# Mutating a minibinder against a nucleotidyltransferase

The target was a nucleotidyltransferase from Betaproteobacteria.

Target sequence: MSTLPDLRTLLTSLQANGVEYILIGGQSLALHGFPRATEDIDLVVPFDEENGKKIIKSLAFLNSAKDLQSDWFTAEANADEIQNIRVVDDLVVDILFAANGQTYLSLLPHIKTISFNGMSIRTLDIDGLLKTKSDFREKDIVDRSVLLKIKAMSDNNS

Starting binder sequence: MKKKKKKKKFKNALLLKLKKLPNGEYKPIYILITGKYAKKEAKRLKKKLENGEIIILPFFESDDPEEVEKIVEEIIKKYQ

Here is the predicted structure of the unmutated complex.
């Protein structure tokens, strides 16, 4: 009997290993109440090799984890141009050092923890999510429209 | 003058493996590395991943995610 891993598998492993991460993208929109079909799991992570080792350990349930290198996570590896890593295995995981020019450090003021199904999930508030979305990519434009409506509703409630 | 598409030519390296499934068939799994040093990192990985696995290290340039997906699919088809 084989059970494929899912988002819960990954998030549980990340929490167990004390990983510094920020969940963004479609999974974060879903946590804010605006689900859309997505299988991609988008994680913004810091330039930190020790954290990179924890990420690799957290992905050990995937065969591809053997091919990940911790020194990809260093500031040196990303000094001239920020690199992104897409893992396509039983899950699709995007390991992002930047999203729309935003890094882990630049997004820290926007970190929001959301409880979902007994899990405590590190993600972004609405302003942070807006910062990760471009104004020219079609999917991002749609996501921005949704986020701006949510923000407008929140401002009116005060 | 319209919205200007900036030159964002990403170098892409694909580390492709074939995972054997319980039914004896093979499923492609991969890591796609983008960025200036992708080729260097893929070459370094080839040195470390000797023996027993199929490693395919195509190198290509594209900043269009749809084009990248098509290229990856075309590469994968060659090993099915």
């Amino acid at each position: 009997m084989s059970t494929l891993p899912d988002l819960r598998t990954l998030l549980t492993s990340l929490q167990a290993n004390g990983v510094e991460y920020i969940l963004i993208g479609g999974q974060s929109l879903a946590l804010h109440g605006f689900p859309r079909a997505t299988e991609d799991i988008d994680l913004v992570v810091p330039f930190d090799e020790e954290n990179g080792k924890k990420i690799i350990k957290s992905l050990a349930f995937l065969n591809s984890a053997k091919d990940l290198q911790s020194d990809w996570f260093t500031a040196e590896a990303n000094a001239d141009e920020i690199q992104n890593i897409r893992v396509v295995d039983d899950l699709v995981v995007d390991i992002l050092f930047a999203a729309n020019g935003q890094t882990y450090l630049s997004l820290l003021p926007h970190i929001k923890t959301i409880s979902f199904n007994g899990m405590s999930i590190r993600t972004l508030d609405i302003d942070g999510l807006l910062k990760t979305k471009s104004d020219f990519r079609e999917k991002d434009i749609v996501d921005r429209s949704v986020l701006l409506k949510i923000k407008a509703m929140s401002d009116n409630n005060s | 003058m319209k919205k200007k598409k900036k030159k964002k030519k990403f170098k892409n390296a694909l580390l492709l493996k074939l995972k054997k499934l319980p039914n004896g068939e093979y499923k492609p799994i991969y890591i796609l590395i983008t960025g200036k040093y992708a080729k260097k990192e893929a070459k370094r990985l080839k040195k470390k991943l000797e023996n027993g696995e199929i490693i395919i290290l195509p190198f290509f340039e594209s900043d269009d995610p749809e084009e990248v997906e098509k290229i990856v699919e075309e590469i994968i088809k060659k090993y099915q």

All structures and outcomes here were computed, by predicting each complex and assessing its interface, and none was measured.

## The second strand and its neighbour

In the predictions, I31W appeared to compromise binding severely compared with the starting design. I31, on the binder's second strand, had nestled against target S64, D67 and L68, and with tryptophan there the binder could not be placed reliably. The indole was probably too big for the space.

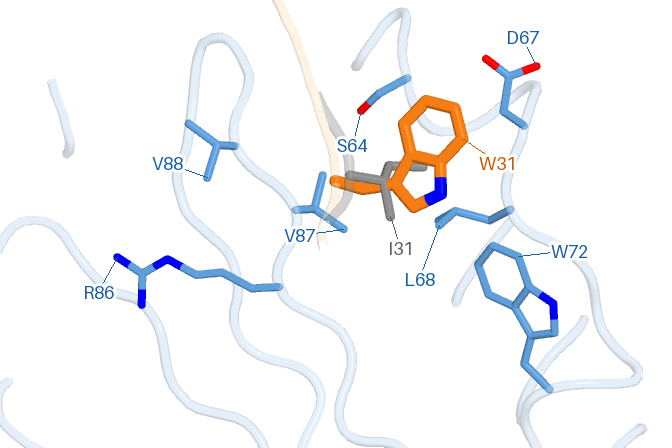
I31W, with the old side chain in gray, the new one in orange and target residues, including S64, D67, L68 and W72, in blue. These views use one predicted model apiece and draw its polar contacts as dashes; a bond that most other predictions lack is treated as absent in the text.

For this binder, I29H was predicted to hinder binding. Histidine lay against target N63 and D89, as isoleucine had at this second-strand position, but the salt bridge from binder K19 to target D90 disappeared. The ring may have kept the local contacts while disturbing the charge pair nearby.

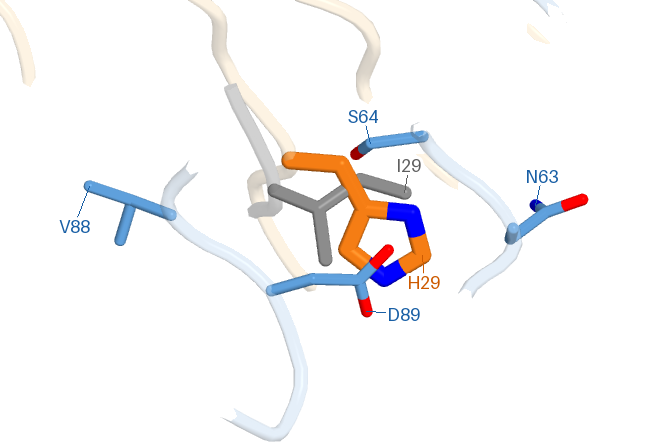
I29H beside target N63, S64, V88 and D89.

The T34Y variant's computed affinity seemed about the same as that of the starting design, which was kept. Binder T34 had hydrogen-bonded to target N84 through both its backbone and its side chain. Tyrosine preserved the backbone pairing and replaced the side-chain bond with packing against N84, apparently an even trade.

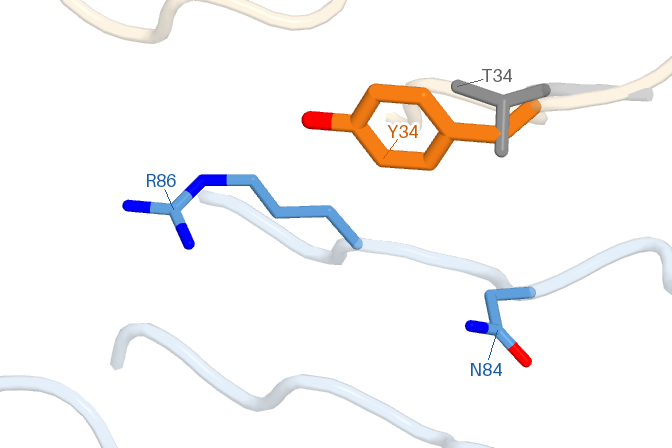
T34Y with target N84 and R86.

With I31Y, the complex was expected to form less readily. The binder isoleucine's fit against target S64, D67 and L68 gave way to an uncertain docking. As with tryptophan, I suspect the aromatic ring needed more room than the site offered.

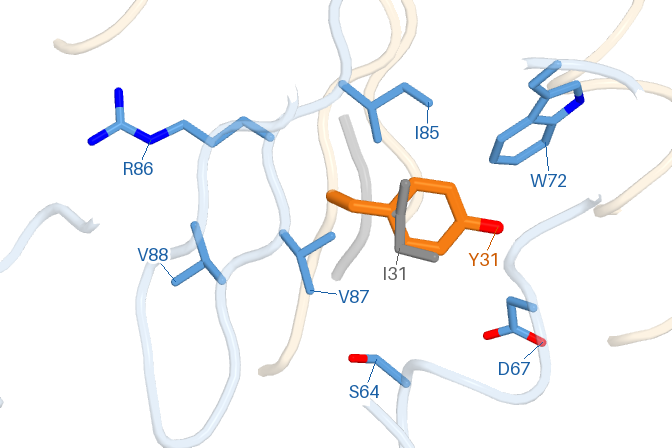
I31Y among target S64, D67, W72 and I85 through V88.

For K17E, predicted affinity declined from that of the starting design. K17, on the binder's first strand, had made a hydrogen bond to target N63 and a salt bridge to target D67. The variant gave no trustworthy arrangement to inspect, but a carboxylate facing D67 would plausibly turn attraction into repulsion.

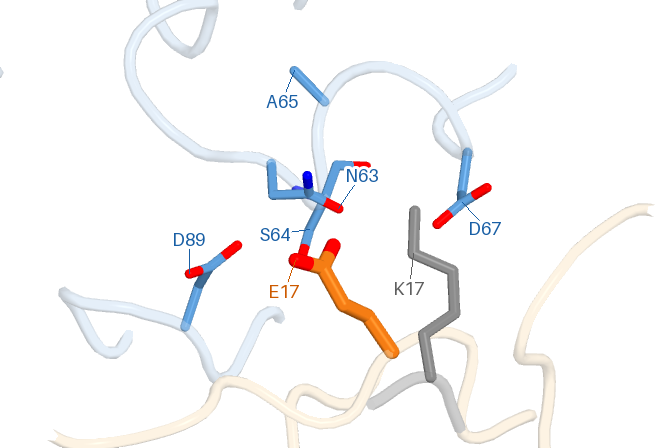
K17E laid onto the earlier design's pose, near target N63, S64, D67 and D89.

By the calculations, I31Q appeared to compromise binding. The binder no longer settled into a convincing position, so I could not tell what became of the contacts with target S64, D67 and L68. Glutamine is longer and more polar than isoleucine, and its amide may have been hard to accommodate there.

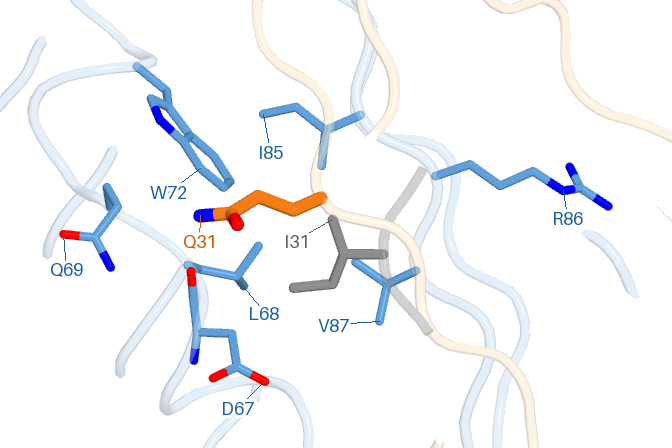
I31Q superimposed on the earlier design's pose, with target D67, L68, W72 and V87 among the residues drawn.

K17R was modelled as roughly neutral for binding and was not retained. Arginine kept the salt bridge to target D67, lost the hydrogen bond to target N63 and leaned against target K66, a like charge. Binder I31 also picked up target V87, while binder I29 let go of N63. Set beside K17E, this suggested that a positive charge mattered more than which residue supplied it.

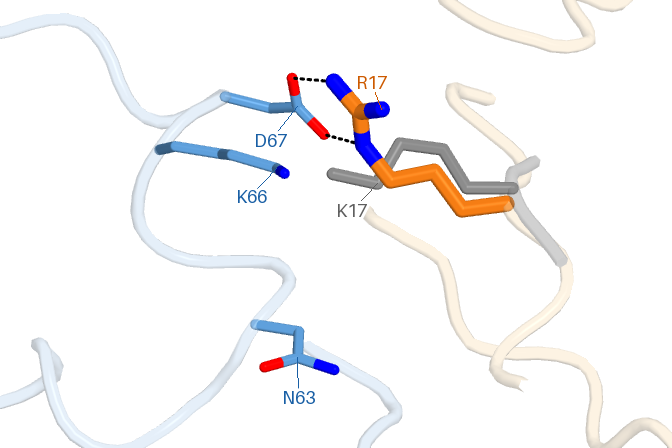
K17R next to target N63, K66 and D67.

The predicted affinity of the I31P variant was far lower than that of the starting design. Where isoleucine had rested on target S64, D67 and L68, proline left no dependable model of the complex. The flanking binder residues, Y30 and L32, had paired their backbones with target V88 and R86, and a proline between them would likely distort that shared sheet.

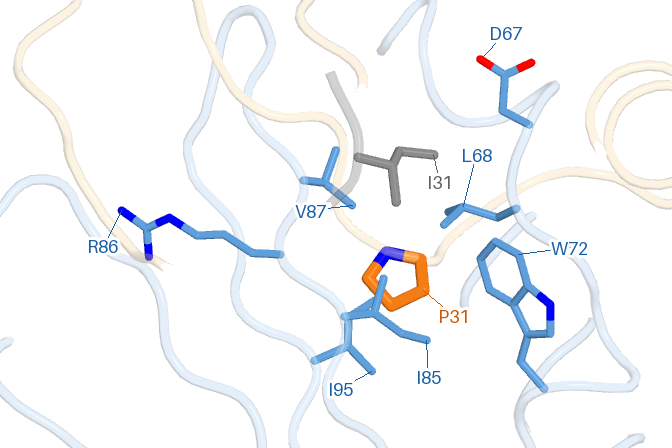
I31P laid onto the earlier design's pose, amid target residues including D67, L68, I85 and V87.

With I31T, the complex was expected to form about as readily as before, so the starting design remained the best design so far. Threonine exchanged isoleucine's packing for a hydrogen bond to the backbone of target S64. Elsewhere, binder F10 and L15 came against target E81 and D67, respectively, and binder K19 formed a salt bridge with target D89. Threonine is compact and beta-branched like isoleucine, which may be why it was tolerated despite its polarity.

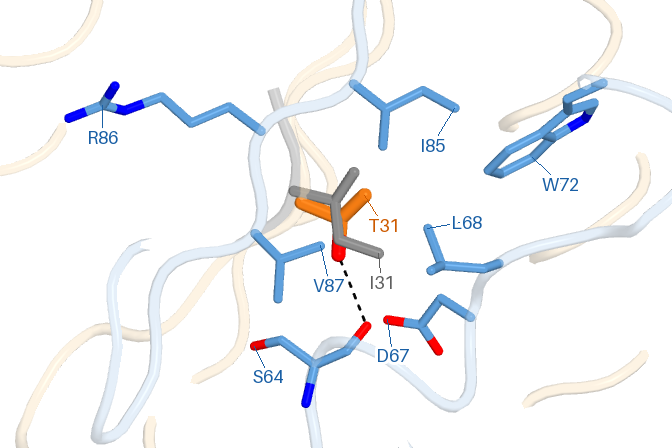
I31T surrounded by target residues including S64, D67, L68 and V87.

## The periphery and the sheet

For F10P, computed affinity showed no real departure from the best design so far, and the mutation was dropped. Neither residue held a lasting contact with the target from this binder loop. Binder P65 gained a contact with target R86, and binder K36 lost its backbone hydrogen bond to target E81, changes that may have offset each other.

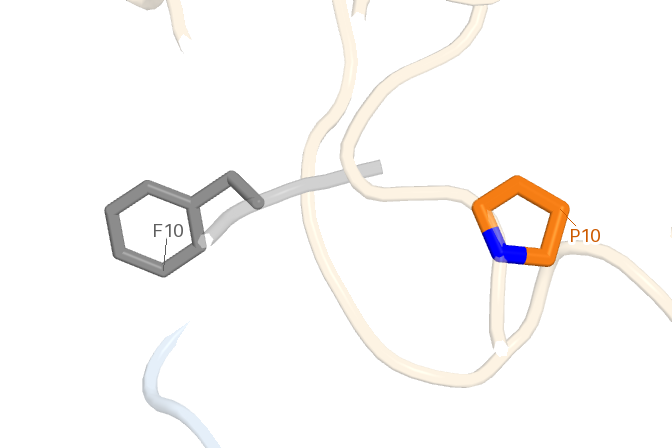
F10P, with the old binder laid onto the new pose and no target residue close enough to draw.

In the predictions, P58E appeared to boost binding, and this variant became the best design so far. Position 58, on the binder's third strand, had no persistent target contact before or after. The gains lay elsewhere: binder K17 hydrogen-bonded to the backbone of target N63, and binder K48 formed a salt bridge with target D67. Removing a proline may have let the sheet sit more regularly and present those lysines better.

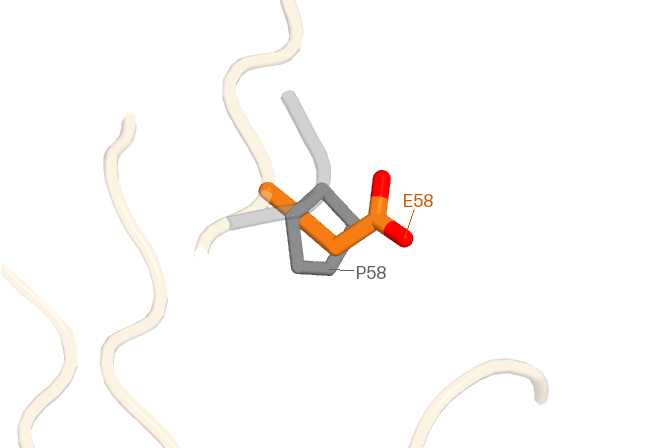
P58E, with no target residue near enough to be shown.

For the binder now carrying P58E, Y30R was predicted to hinder binding badly. Y30, on the second strand, had paired its backbone with target V88 and packed against that valine, whereas the arginine variant could not be docked with confidence. A flexible, charged side chain was probably a poor substitute for a broad ring over a hydrophobic residue.

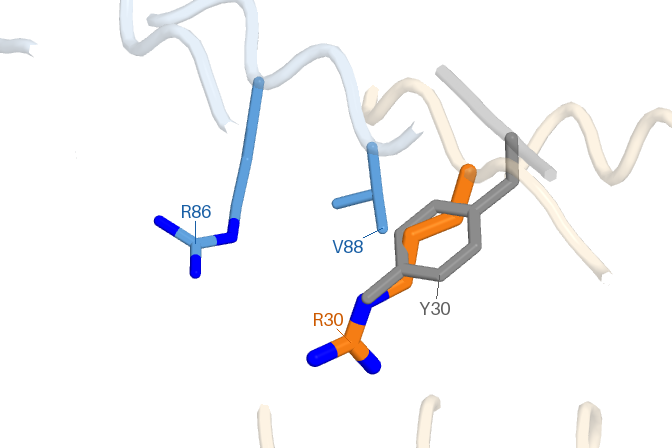
Y30R superimposed on the earlier design's pose, beside target R86 and V88.

The K17I variant's modelled affinity seemed lower than that of the P58E design. Isoleucine touched target S64 but gave up the binder lysine's hydrogen bonds to target N63 and its salt bridge to target D67. Removing the like charge near target K66 apparently did not make up for this, which fitted the preference for a cation inferred from glutamate and arginine.

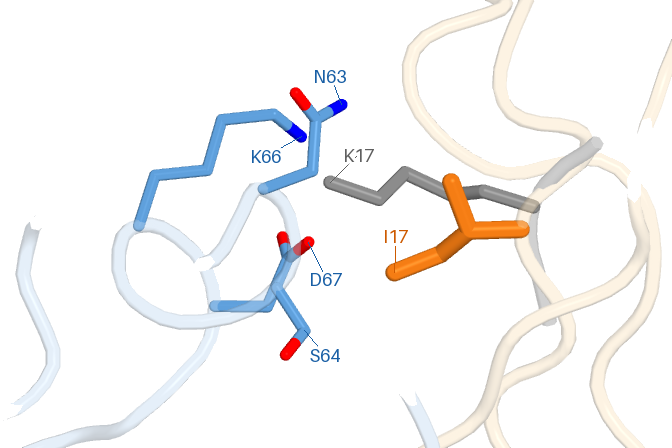
K17I with target N63, S64, K66 and D67.

With A38F added, the complex was expected to form more readily, and A38F/P58E became the best design so far. In this comparison, neither alanine nor phenylalanine consistently reached the target from the loop before the binder's first helix. Binder K17 gained packing against target N63, and binder K19 a salt bridge to target D89. Both lysines were on the first strand, and the contacts did not explain how the mutation influenced them.

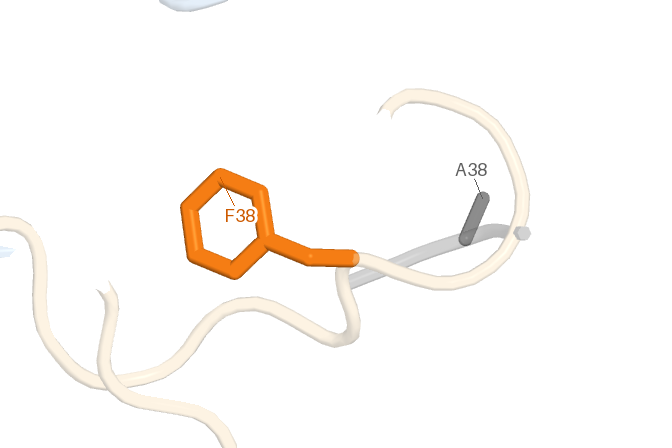
A38F, with the old binder overlaid on the new pose and no target residue within drawing range.

For Y30L, predicted affinity fell steeply from that of A38F/P58E. The binder tyrosine's backbone pairing and packing with target V88 gave way to an unreliable placement. Since leucine fared badly as arginine had, hydrophobicity alone seemed insufficient. The position may need tyrosine's flat ring, its hydroxyl or its liking for strands.

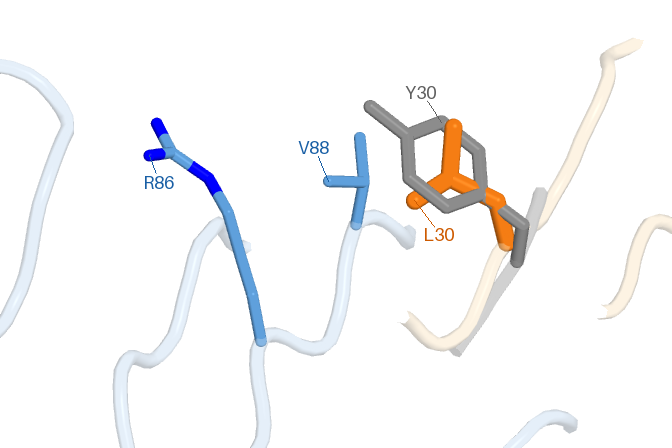
Y30L alongside target R86 and V88.

By the calculations, I29P appeared to compromise binding drastically. Binder I29 had sat against target N63 and D89, and with proline no credible complex emerged. Histidine had cost less and kept those contacts, so the extra damage probably came from proline's constrained backbone, right beside the pairing of binder Y30 with target V88.

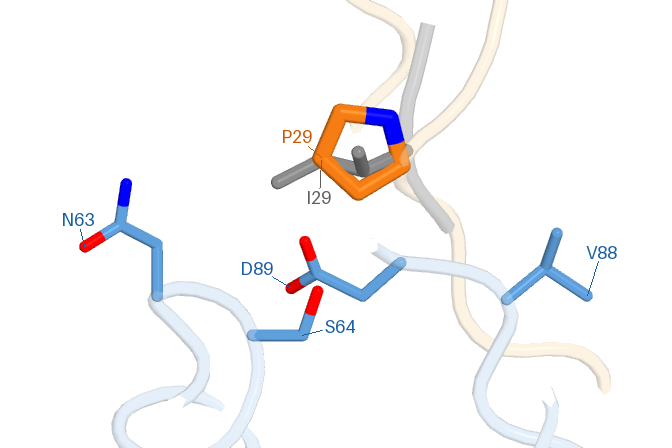
I29P near target N63, S64, V88 and D89.

## The N-terminal loop and the first helix

For this binder, K6N was predicted to help binding, making K6N/A38F/P58E the best design so far. Neither lysine nor asparagine engaged the target steadily from the N-terminal loop, and no contact changed elsewhere, so the interface offered no explanation. Less crowding of positive charge in this lysine-rich stretch is only a guess.

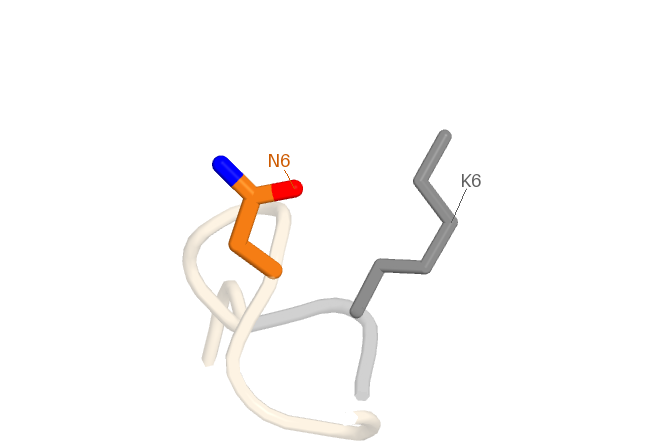
K6N, with the old binder laid onto the new pose and no target residue close enough to appear.

The E41I variant's computed affinity was far lower than that of the best design so far. E41, on the binder's first helix, had hydrogen-bonded to target W72 while lying near the like charge of target D71, and isoleucine simply packed against W72. Binder K11 lost its salt bridge to target E81, and binder K36 shifted from target Q83 to D80 and E81.

Some changes looked helpful: binder T34 gained a hydrogen bond to the backbone of target N84, and binder D63 no longer sat near target E81. I would infer that the lost polar contacts outweighed these gains, though their separate costs could not be told apart.

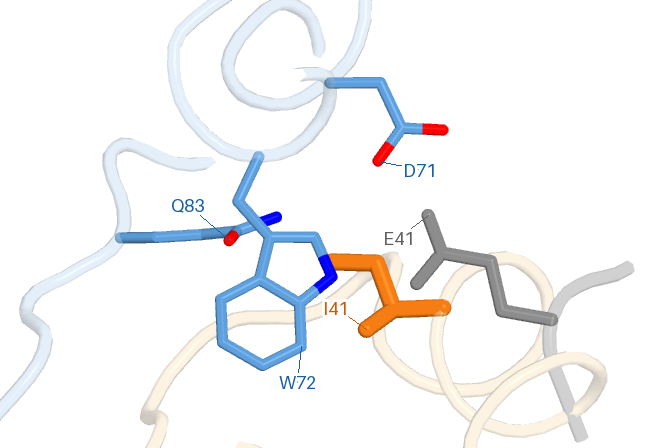
E41I with target D71, W72 and Q83.

## The whole interface

The best design overall was K6N/A38F/P58E, which was predicted to bind far better than the starting design and had a confidently modelled interface.

Final binder sequence: MKKKKNKKKFKNALLLKLKKLPNGEYKPIYILITGKYFKKEAKRLKKKLENGEIIILEFFESDDPEEVEKIVEEIIKKYQ

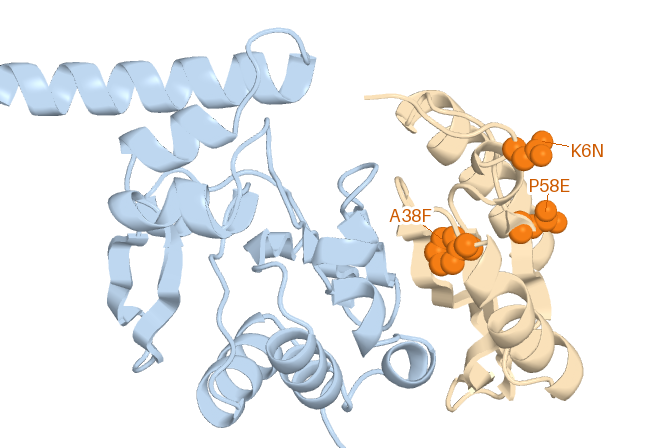
The final complex, with the target in pale blue, the binder in pale orange and the side chains that differ from the start as orange spheres.

None of the retained mutations made a steady target contact when introduced, although binder F38 did rest against target W72 in the final model. The predictions thus favored preserving the central contacts and adjusting their surroundings, with asparagine at binder position 6, phenylalanine at 38 and glutamate in place of proline at 58.

At the centre, they favored a binder strand that extended the target's sheet, with Y30, L32 and T34 pairing through their backbones with target V88, R86 and N84. Binder position 30 did best with tyrosine and 29 with isoleucine, while 31 called for a compact, beta-branched residue, isoleucine or threonine. Position 34 accepted threonine or tyrosine. Binder I33, never varied, added hydrophobic packing against target W72, Q83 and I85.

Around that strand, the predictions favored lysine or arginine at binder position 17, facing target D67, and glutamate at 41, hydrogen-bonding to target W72. The final model also matched the target's acidic surface more widely, pairing binder K19 and K27 with target D90, and binder K48, R44, K7 and K11 with target D67, D71, D80 and E81, respectively, though these pairs were not tested individually. In the binder, the predictions argued against proline at 29 or 31, histidine at 29, large aromatics or glutamine at 31, arginine or leucine at 30, loss of the positive charge at 17, and isoleucine at 41.